# Mutations in a minibinder against a SocA-like Panacea domain protein

The binder covers a largely hydrophobic surface of the antitoxin SocA-like Panacea domain-containing protein. This surface takes in a loop rich in aromatic residues and the nonpolar faces of several helices, with polar and charged groups scattered among them. The binder itself is a helical protein of 74 residues.

Target sequence: MVTKSDLLLSFIYSCGRSKKNNEPIPSVTHLQEEIFLLFRSASFSDMMDSYHFEPRWYGPFSMDLSRDLTDFKSRGLISFDELRLTDKGFKIAASIWNSLDDFERQQICEVKAKYNHMSLPELIDTAYSMYPKFIKKSVIDKEAADKYFSDFLEENKISEEDVISAVNLAKKAMRH

Starting binder sequence: MKEKAQKIVDKYLKDPQLKVLMTDIANEVIKEGEKEGISEEETLRAITVLTLMLSFAEQMGSPEGLRRFIRLLS

Computed backbone of the complex, before any changes:
Amino acid sequence: MVTKSDLLLSFIYSCGRSKKNNEPIPSVTHLQEEIFLLFRSASFSDMMDSYHFEPRWYGPFSMDLSRDLTDFKSRGLISFDELRLTDKGFKIAASIWNSLDDFERQQICEVKAKYNHMSLPELIDTAYSMYPKFIKKSVIDKEAADKYFSDFLEENKISEEDVISAVNLAKKAMRH
Amino acid sequence: MKEKAQKIVDKYLKDPQLKVLMTDIANEVIKEGEKEGISEEETLRAITVLTLMLSFAEQMGSPEGLRRFIRLLS
């Protein structure tokens, strides 16, 4: 039986749209959402509770997954600079990958191919739509929040120009 | 520069999911700033502004505010 950490390594090993194994995952946020979606698939639904995903701000989040990722990095299995396997991690993951059946491998690749290419804003907006019960409840009125935001910016000495400049740089960064 | 950005994220945010998100955003902003020839000071200023905007949604307990923040980056 494949463990949750074996499946995590297999997911990172998998090809997405690149058709090459070890396609990098763009961000930790991507990895969190993509693994959650994989555990919703028919082949791996028995593993849904293994990572203890809990509802949070924009969808499910697993501290256990974050810990496994840190462990993989400390063991030299995943690059410190990218979410992709090192040569050492590649060899281990390949062995696990070859132990999966064709349907399991297909489901892993399908999830990665569908979500790995999304920008962060696209991915998060999708999470809001797909799994609303994994989003914590709002505790404040929207109109009051808008007023407080302007006051907050002033208190922190953030000008409108600062916001426009930062947002424009981030928008450009998100459009890879 | 990543260490300085991480200190900014950790200073203003408490929730681990929001820290992961802002760290991911900061990493992309750093790459774009380097590509554009933007100074470290200007890049870190942008990350500070973005982190504070996200921290506002956190302080208000507003997932909808977070969604609006993310949509600004679309």
């Amino acid at each position: 039986m494949v463990t949750k950490s074996d499946l995590l390594l297999s997911f990172i090993y998998s090809c997405g749209r690149s058709k090459k194994n070890n396609e990098p995952i763009p961000s930790v946020t991507h990895l969190q959402e993509e693994i959650f979606l994989l555990f919703r698939s028919a082949s791996f639904s028995d593993m849904m509770d293994s990572y203890h995903f809990e509802p949070r701000w924009y969808g499910p989040f697993s501290m256990d997954l974050s810990r496994d990722l840190t462990d993989f990095k400390s063991r030299g299995l995943i690059s410190f600079d990218e979410l992709r396997l090192t040569d050492k991690g590649f060899k281990i993951a390949a062995s696990i990958w070859n132990s999966l059946d064709d349907f399991e491998r297909q489901q892993i690749c399908e999830v990665k191919a569908k979500y790995n290419h999304m920008s962060l804003p696209e991915l998060i907006d999708t999470a809001y739509s797909m799994y609303p019960k994994f989003i914590k409840k709002s505790v404040i009125d929207k109109e009051a929040a808008d007023k407080y935001f302007s006051d907050f910016l002033e208190e922190n000495k953030i000008s409108e120009e600062d916001v426009i400049s930062a947002v424009n740089l981030a928008k450009k960064a998100m459009r890879h | 520069m990543k260490e300085k950005a991480q200190k900014i994220v950790d200073k203003y945010l408490k929730d681990p999911q929001l820290k992961v998100l802002m760290t991911d955003i900061a990493n992309e902003v750093i790459k774009e700033g380097e590509k554009e020839g933007i100074s470290e000071e200007e890049t870190l200023r942008a990350i500070t502004v973005l982190t504070l905007m996200l921290s506002f949604a956190e302080q208000m307990g507003s997932p909808e505010g977070l969604r609006r923040f993310i949509r600004l980056l679309s």

Helix 2 of the binder meets the target's aromatic loop, Arg56 to Phe61, and continues past target Ser27 to Thr29. Helix 3 lies against target Tyr148, Phe149, Phe152 and the helix bearing Ala166, while helix 4 reaches target Pro121 to Tyr128. All structures here are computed, and whether binding goes up or down is likewise a prediction that no experiment has checked. Each mutant is made from, and compared with, the working design, meaning the best design so far, initially the starting sequence.

L52K+P63E is predicted to leave binding about the same and is not kept. Binder Lys52 touches target Phe152, Asn156 and Ile158 as leucine does, plausibly through its long hydrocarbon stem. At the start of helix 4, Glu63 hydrogen bonds to target Tyr128 and stays against Ile135, but gives up proline's contacts with Trp57 and Lys136 to Ser138.

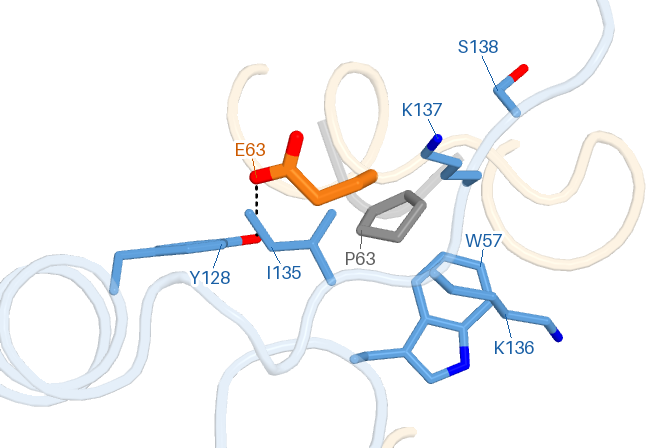
P63E, with the old side chain in gray, the new one in orange, and target Trp57, Tyr128 and Ile135 to Ser138 in blue. The close-ups each come from a single predicted structure, whose polar contacts are dashed; the discussion ignores those that don't recur across predictions.

Q17D+L50R is predicted to weaken binding greatly. In the working design, Gln17 hydrogen bonds to the backbone of target Trp57, Tyr58 and Gly59, and Leu50 rests on target Ala166, Val167 and Ala170. The mutant cannot be placed reliably, so its contacts are unknown. Aspartate may be too short for the loop, and arginine may be ill suited to a nonpolar patch.

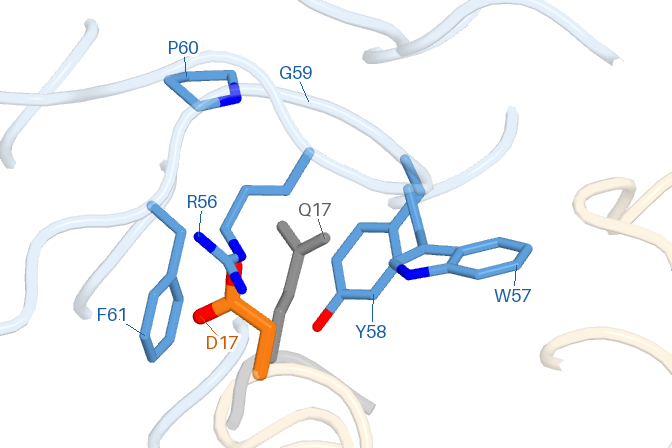
Q17D, with the mutant laid onto the earlier design's pose beside target Arg56 to Phe61.

Q17L+L18F also brings a large predicted weakening. Binder Leu17 still touches target Tyr58 and Phe61, but has no amide to make glutamine's hydrogen bonds to the loop backbone. Binder residue 18 moves from target Trp57 to Tyr58, with which binder Leu21 loses contact. Nonpolar contact seems a poor substitute for those bonds, though either mutation could contribute.

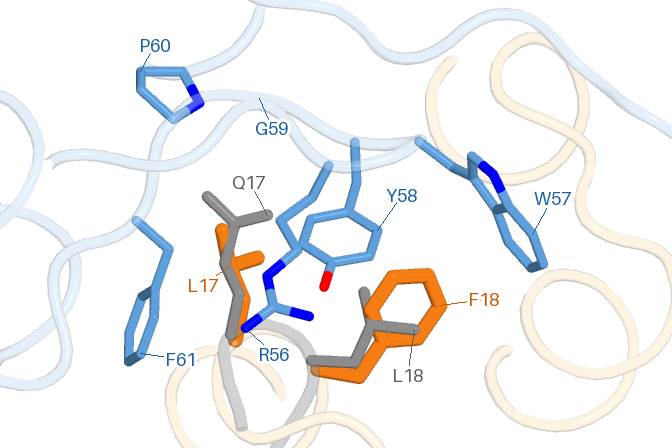
Q17L+L18F beside the target loop from Arg56 to Phe61.

With D24L+P63N, binding is predicted to weaken sharply. Binder Asp24 hydrogen bonds to target Ser27 and Thr29 and to the backbone of Val28 and Thr29, as suits a carboxylate at the start of a helix. Leucine abandons this network and touches target Leu120. Binder Asn63 bonds to the backbone of target Lys136 but loses Trp57 and Tyr128. The salt bridge from binder Asp15 to target Arg56 also disappears.

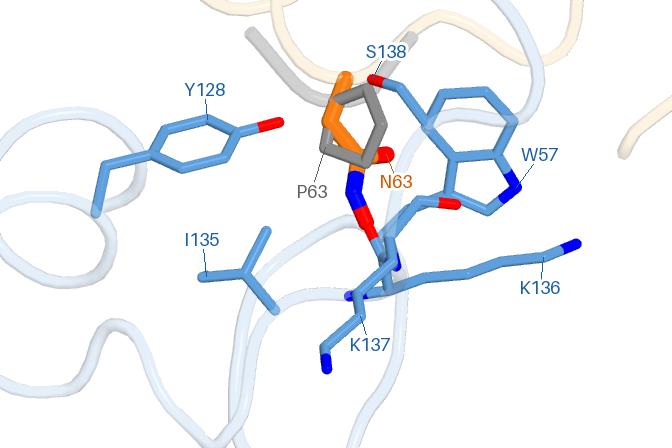
P63N with target Trp57, Tyr128 and Ile135 to Ser138.

D24N+S62L is predicted to weaken binding. Although close to aspartate in shape, binder Asn24 only rests against target Ser27, without the hydrogen bonds, which suggests that the charge matters. Binder Leu62 contacts target Ile140 and Ala145, where serine only grazes the surface, but the pair is still a net loss.

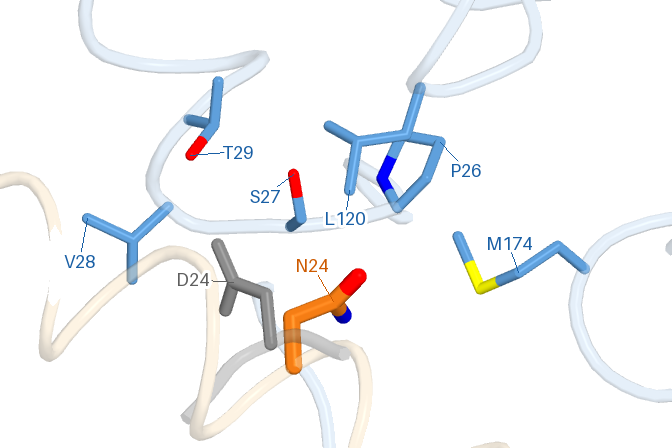
D24N with target Pro26 to Thr29, Leu120 and Met174.

Predicted binding is much weaker for V20W+L73Y. Binder Trp20 keeps valine's partners, target Val28 and Phe61, and binder Tyr73 keeps target Ala170 while adding Met174. Other contacts form, though binder Pro16 leaves target Arg56. The contacts do not explain so large a loss; crowding by the bigger rings is one possibility.

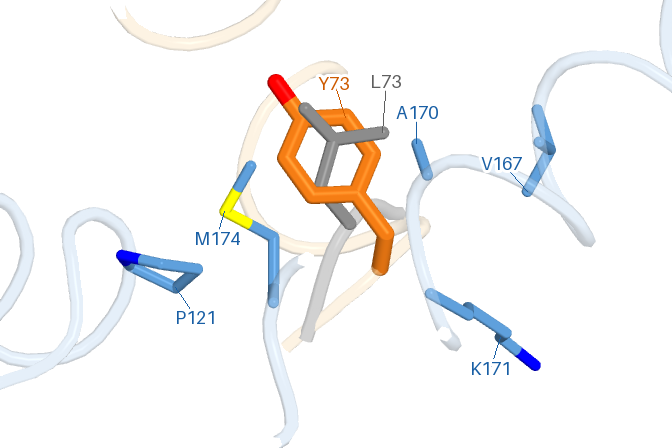
L73Y near target Pro121, Val167, Ala170, Lys171 and Met174.

The mutant L18W+G61T is predicted to bind more weakly. Binder residue 18 stays on target Trp57. Binder Gly61, in the loop between helices 3 and 4, makes a backbone-to-backbone hydrogen bond with target Val139, whereas threonine loses it and touches Trp57. A branched residue may disfavor the turn that glycine allows. Binder Gln17 also loses its bond to the backbone of target Tyr58.

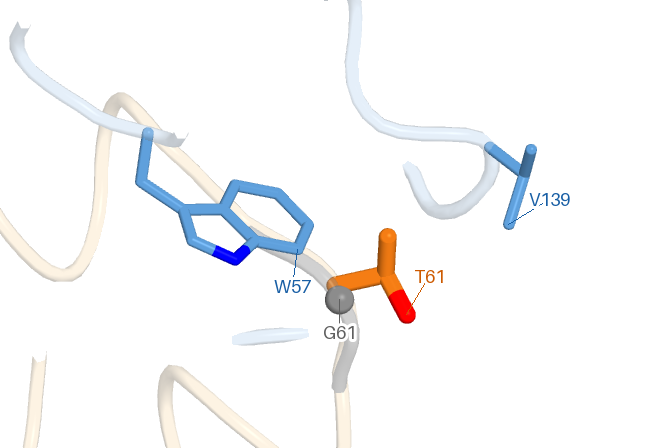
G61T with target Trp57 and Val139.

L18F+L73V is predicted to weaken binding substantially. Both binder positions keep their partners, target Trp57 for residue 18 and target Ala170 for residue 73. Elsewhere some contacts form, while binder Glu58 leaves target Trp57 and binder Arg71 loses its salt bridge to target Asp125. These modest shifts give no clear reason for the size of the effect.

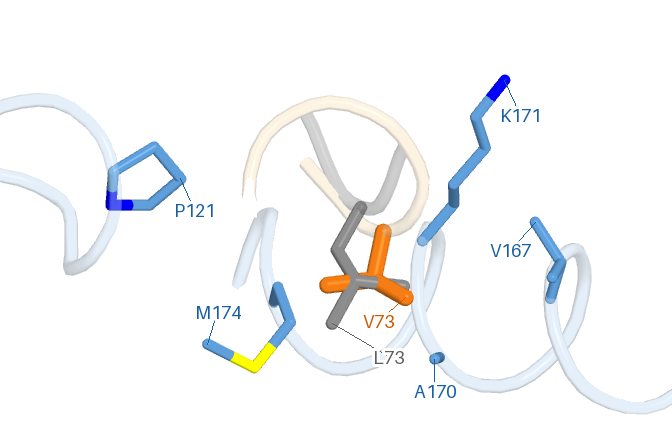
L73V near target Pro121, Val167, Ala170, Lys171 and Met174.

For Q17Y+E36S, the prediction is weaker binding. Binder Tyr17 stays against target Tyr58 and Phe61 and hydrogen bonds to target Glu33, but no longer bonds to the loop backbone. Binder Ser36 replaces a salt bridge to target Lys172 with a hydrogen bond, and binder Glu32 takes up the bridge. The lost backbone bonds are again a plausible cost.

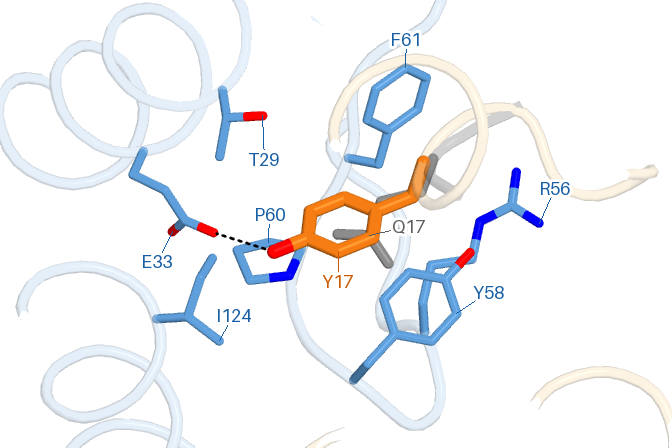
Q17Y among target residues including Glu33, Arg56, Tyr58 and Phe61.

D15Q+E28N is predicted to weaken binding by a wide margin. Neutral Gln15 on the binder still touches target Trp57 but cannot form aspartate's salt bridge to Arg56, and neighboring binder Pro16 and Gln17 lose some of their hold on the loop. Binder Asn28 contacts target Ala173 and Met174, without glutamate's hydrogen bond to His176. The salt bridge may help seat the start of helix 2.

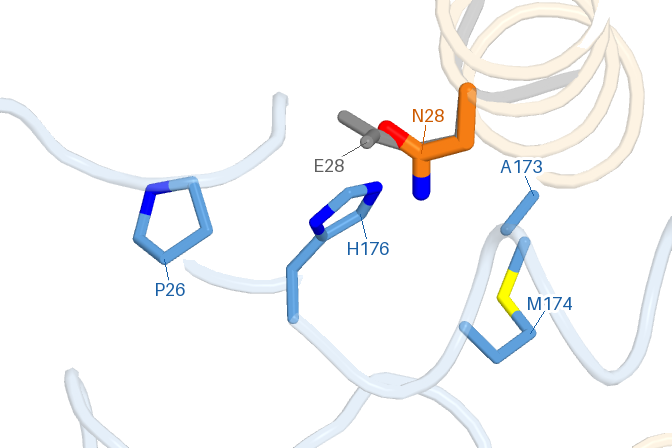
E28N with target Pro26, Ala173, Met174 and His176.

Together, R68I+I70Q are predicted to weaken binding greatly. Binder residue 68 trades a salt bridge with target Asp146 for nonpolar contact with Ala145 and Phe149. Binder residue 70 makes the opposite trade, leaving target Pro121 and Ile124 to hydrogen bond with Tyr128. Binder Leu52 also loses target Phe152 and Asn156. The original placement of charged and nonpolar residues on helix 4 appears the better match.

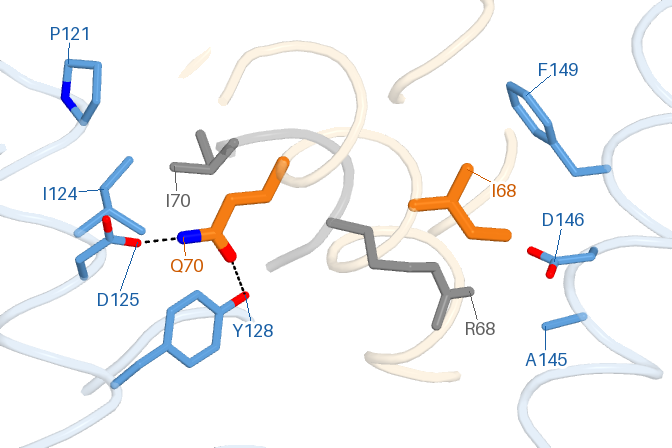
R68I+I70Q with target Pro121, Ile124, Asp125, Tyr128, Ala145, Asp146 and Phe149.

L21D+G61S gives far weaker predicted binding. Binder Leu21 lies against target Tyr58 and Ile124, whereas aspartate finds no lasting partner, probably because a charge is costly to bury there. Binder Ser61 loses glycine's backbone bond to target Val139 and touches Tyr58. The whole binder moves, and its Pro16 parts from target Arg56 and Phe61.

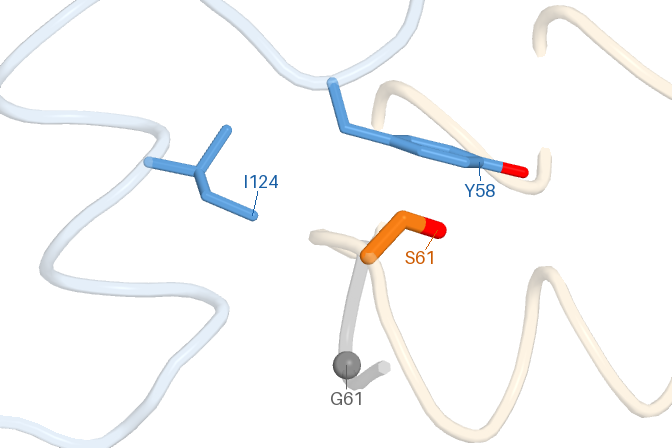
G61S, with the old binder laid onto the new pose near target Tyr58 and Ile124.

D15S+Q17T is predicted to weaken binding severely. Binder Ser15 hydrogen bonds to target Tyr58 in place of the salt bridge to Arg56. Binder Thr17 touches target Tyr58 and Phe61 but makes none of glutamine's backbone bonds. Being polar is apparently not enough here, and charge and reach are likely to count as well.

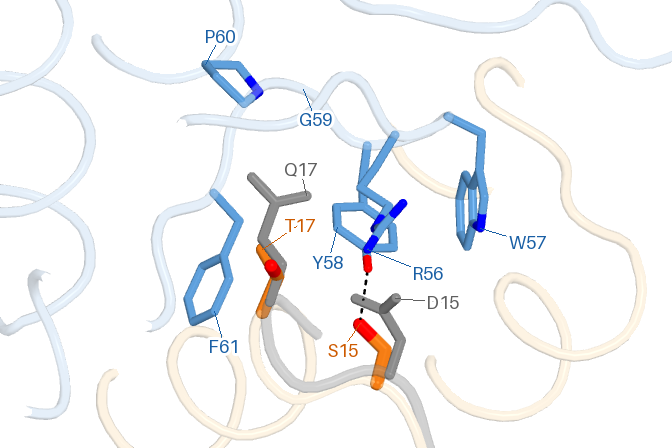
D15S+Q17T beside target Arg56 to Phe61.

F56G+M60A is predicted to strengthen binding and becomes the working design. Binder Phe56 contacts target Ala145, Tyr148, Phe149 and Phe152, a patch that glycine hardly reaches. Binder Ala60 keeps target Tyr148 and exchanges Ile140 for Ala145. Meanwhile, binder Ser55 gains target Phe152 and binder Gln59 gains target Tyr148. Less bulk may let helix 3 settle better against these rings, although neither mutation is tested alone.

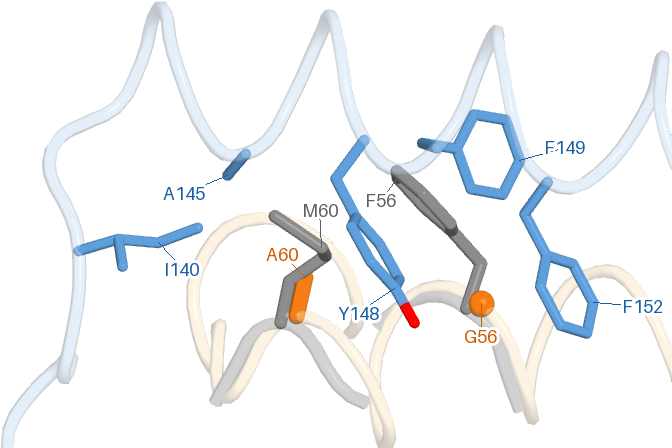
F56G+M60A with target Ile140, Ala145, Tyr148, Phe149 and Phe152.

On this new background, D24Q+L52I is predicted to weaken binding greatly. Binder Gln24 keeps a hydrogen bond to target Thr29 and touches Leu120, but loses aspartate's bonds to Ser27 and the backbone. Binder Ile52 retains leucine's partners, target Phe152, Asn156 and Ile158. That points toward position 24 as the cause without proving it.

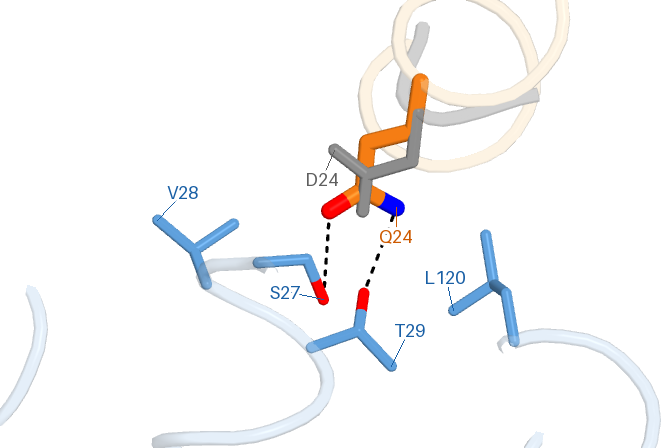
D24Q with target Ser27, Val28, Thr29 and Leu120.

A large weakening is predicted for E58F+S74W. Binder Phe58 touches target Trp57 as glutamate does, and Trp74 at the binder's end reaches target Leu120, Pro121 and Met174, where serine makes little contact. However, binder Asp15 and Leu18 lose target Trp57, and binder Gln17 loses its bond to the backbone of target Tyr58. The added rings may disturb the fit at the aromatic loop.

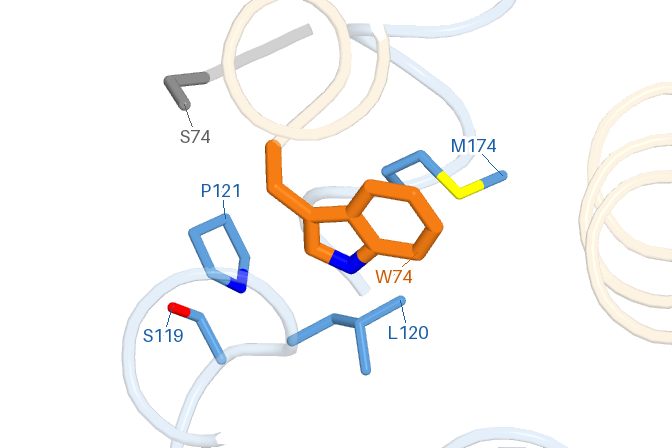
S74W with target Ser119, Leu120, Pro121 and Met174.

With E32Y+P63E, binding is predicted to strengthen, and both mutations join the working design. Binder Tyr32 keeps target Leu169, Lys172 and Ala173 and adds His176, perhaps covering this patch better with its ring. Binder Glu63 touches target Tyr128 and Ile135, loses proline's contact with Trp57, and has its backbone hydrogen bond to Ser138 instead of Tyr128. Binder Leu18 and Leu21 gain contacts, while binder Glu36 loses its salt bridge to target Lys172. P63E also appears in the earlier neutral pair, but with a different partner and background, so the credit cannot be divided.

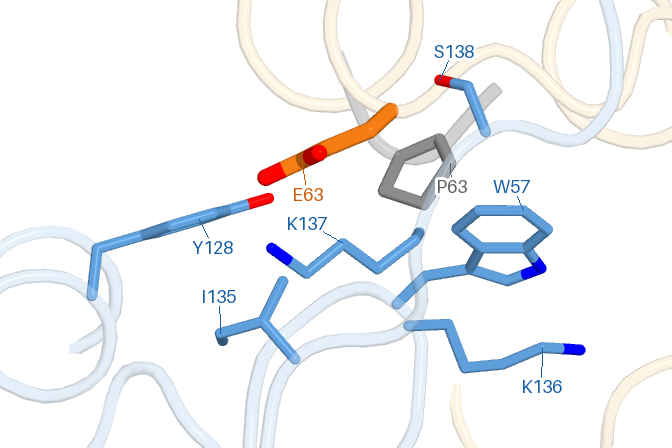
P63E beside target Trp57, Tyr128 and Ile135 to Ser138.

A60V+R67K is predicted to weaken binding and is not kept. Binder Val60 holds target Tyr148 but loses Ala145. Binder Lys67 stays on target Tyr128 without arginine's salt bridge to Asp125, and binder Glu63 loses target Tyr128 and Ile135. Branched valine may fit less well than alanine, and lysine may lack the reach or geometry for the bridge.

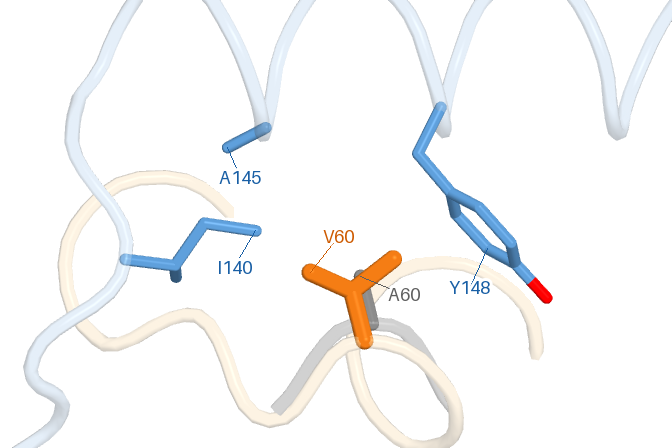
A60V with target Ile140, Ala145 and Tyr148.

The best design overall carries E32Y+F56G+M60A+P63E. It is predicted to bind much more strongly than the starting design, and its interface is modelled with confidence.

Final binder sequence: MKEKAQKIVDKYLKDPQLKVLMTDIANEVIKYGEKEGISEEETLRAITVLTLMLSGAEQAGSEEGLRRFIRLLS

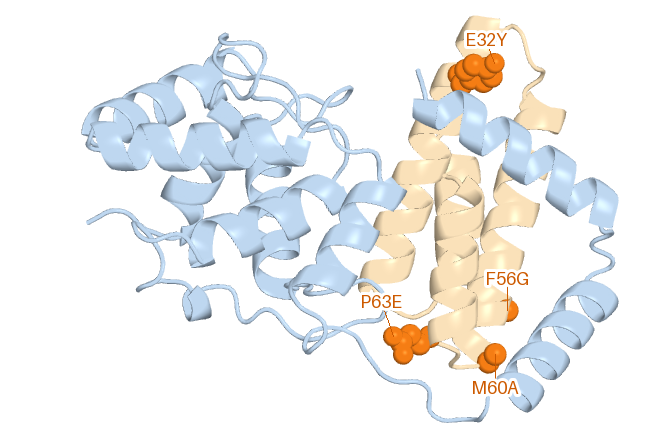
The final complex, with the target in pale blue, the binder in pale orange and the side chains that differ from the start as orange spheres.

Because every mutation comes paired with another, preferences at single positions are inferences. The predictions favor precise polar anchors in and just before helix 2 of the binder: Asp15 for target Arg56, Gln17 for the backbone of target Trp57 to Gly59, and Asp24 for target Ser27 to Thr29. Every mutant that replaces one of these is predicted to bind more weakly. They also favor keeping binder Gly61 in the turn, and binder Arg67 and Arg68 opposite target Asp125 and Asp146.

Around these anchors, the favored design places nonpolar side chains on nonpolar surface, with binder Leu21 and Ile70 on target Tyr58 and Ile124, and binder Val49, Leu50 and Met53 along target Val163 to Ala170. Small residues are favored jointly at binder positions 56 and 60, facing the target's Tyr148 helix, as is tyrosine at 32 combined with glutamate at 63. The predictions argue against charges at binder positions 21 and 50, against large rings at 18, 20, 58, 73 and 74 in the combinations tried, and against gaining new contacts at the expense of the polar anchors.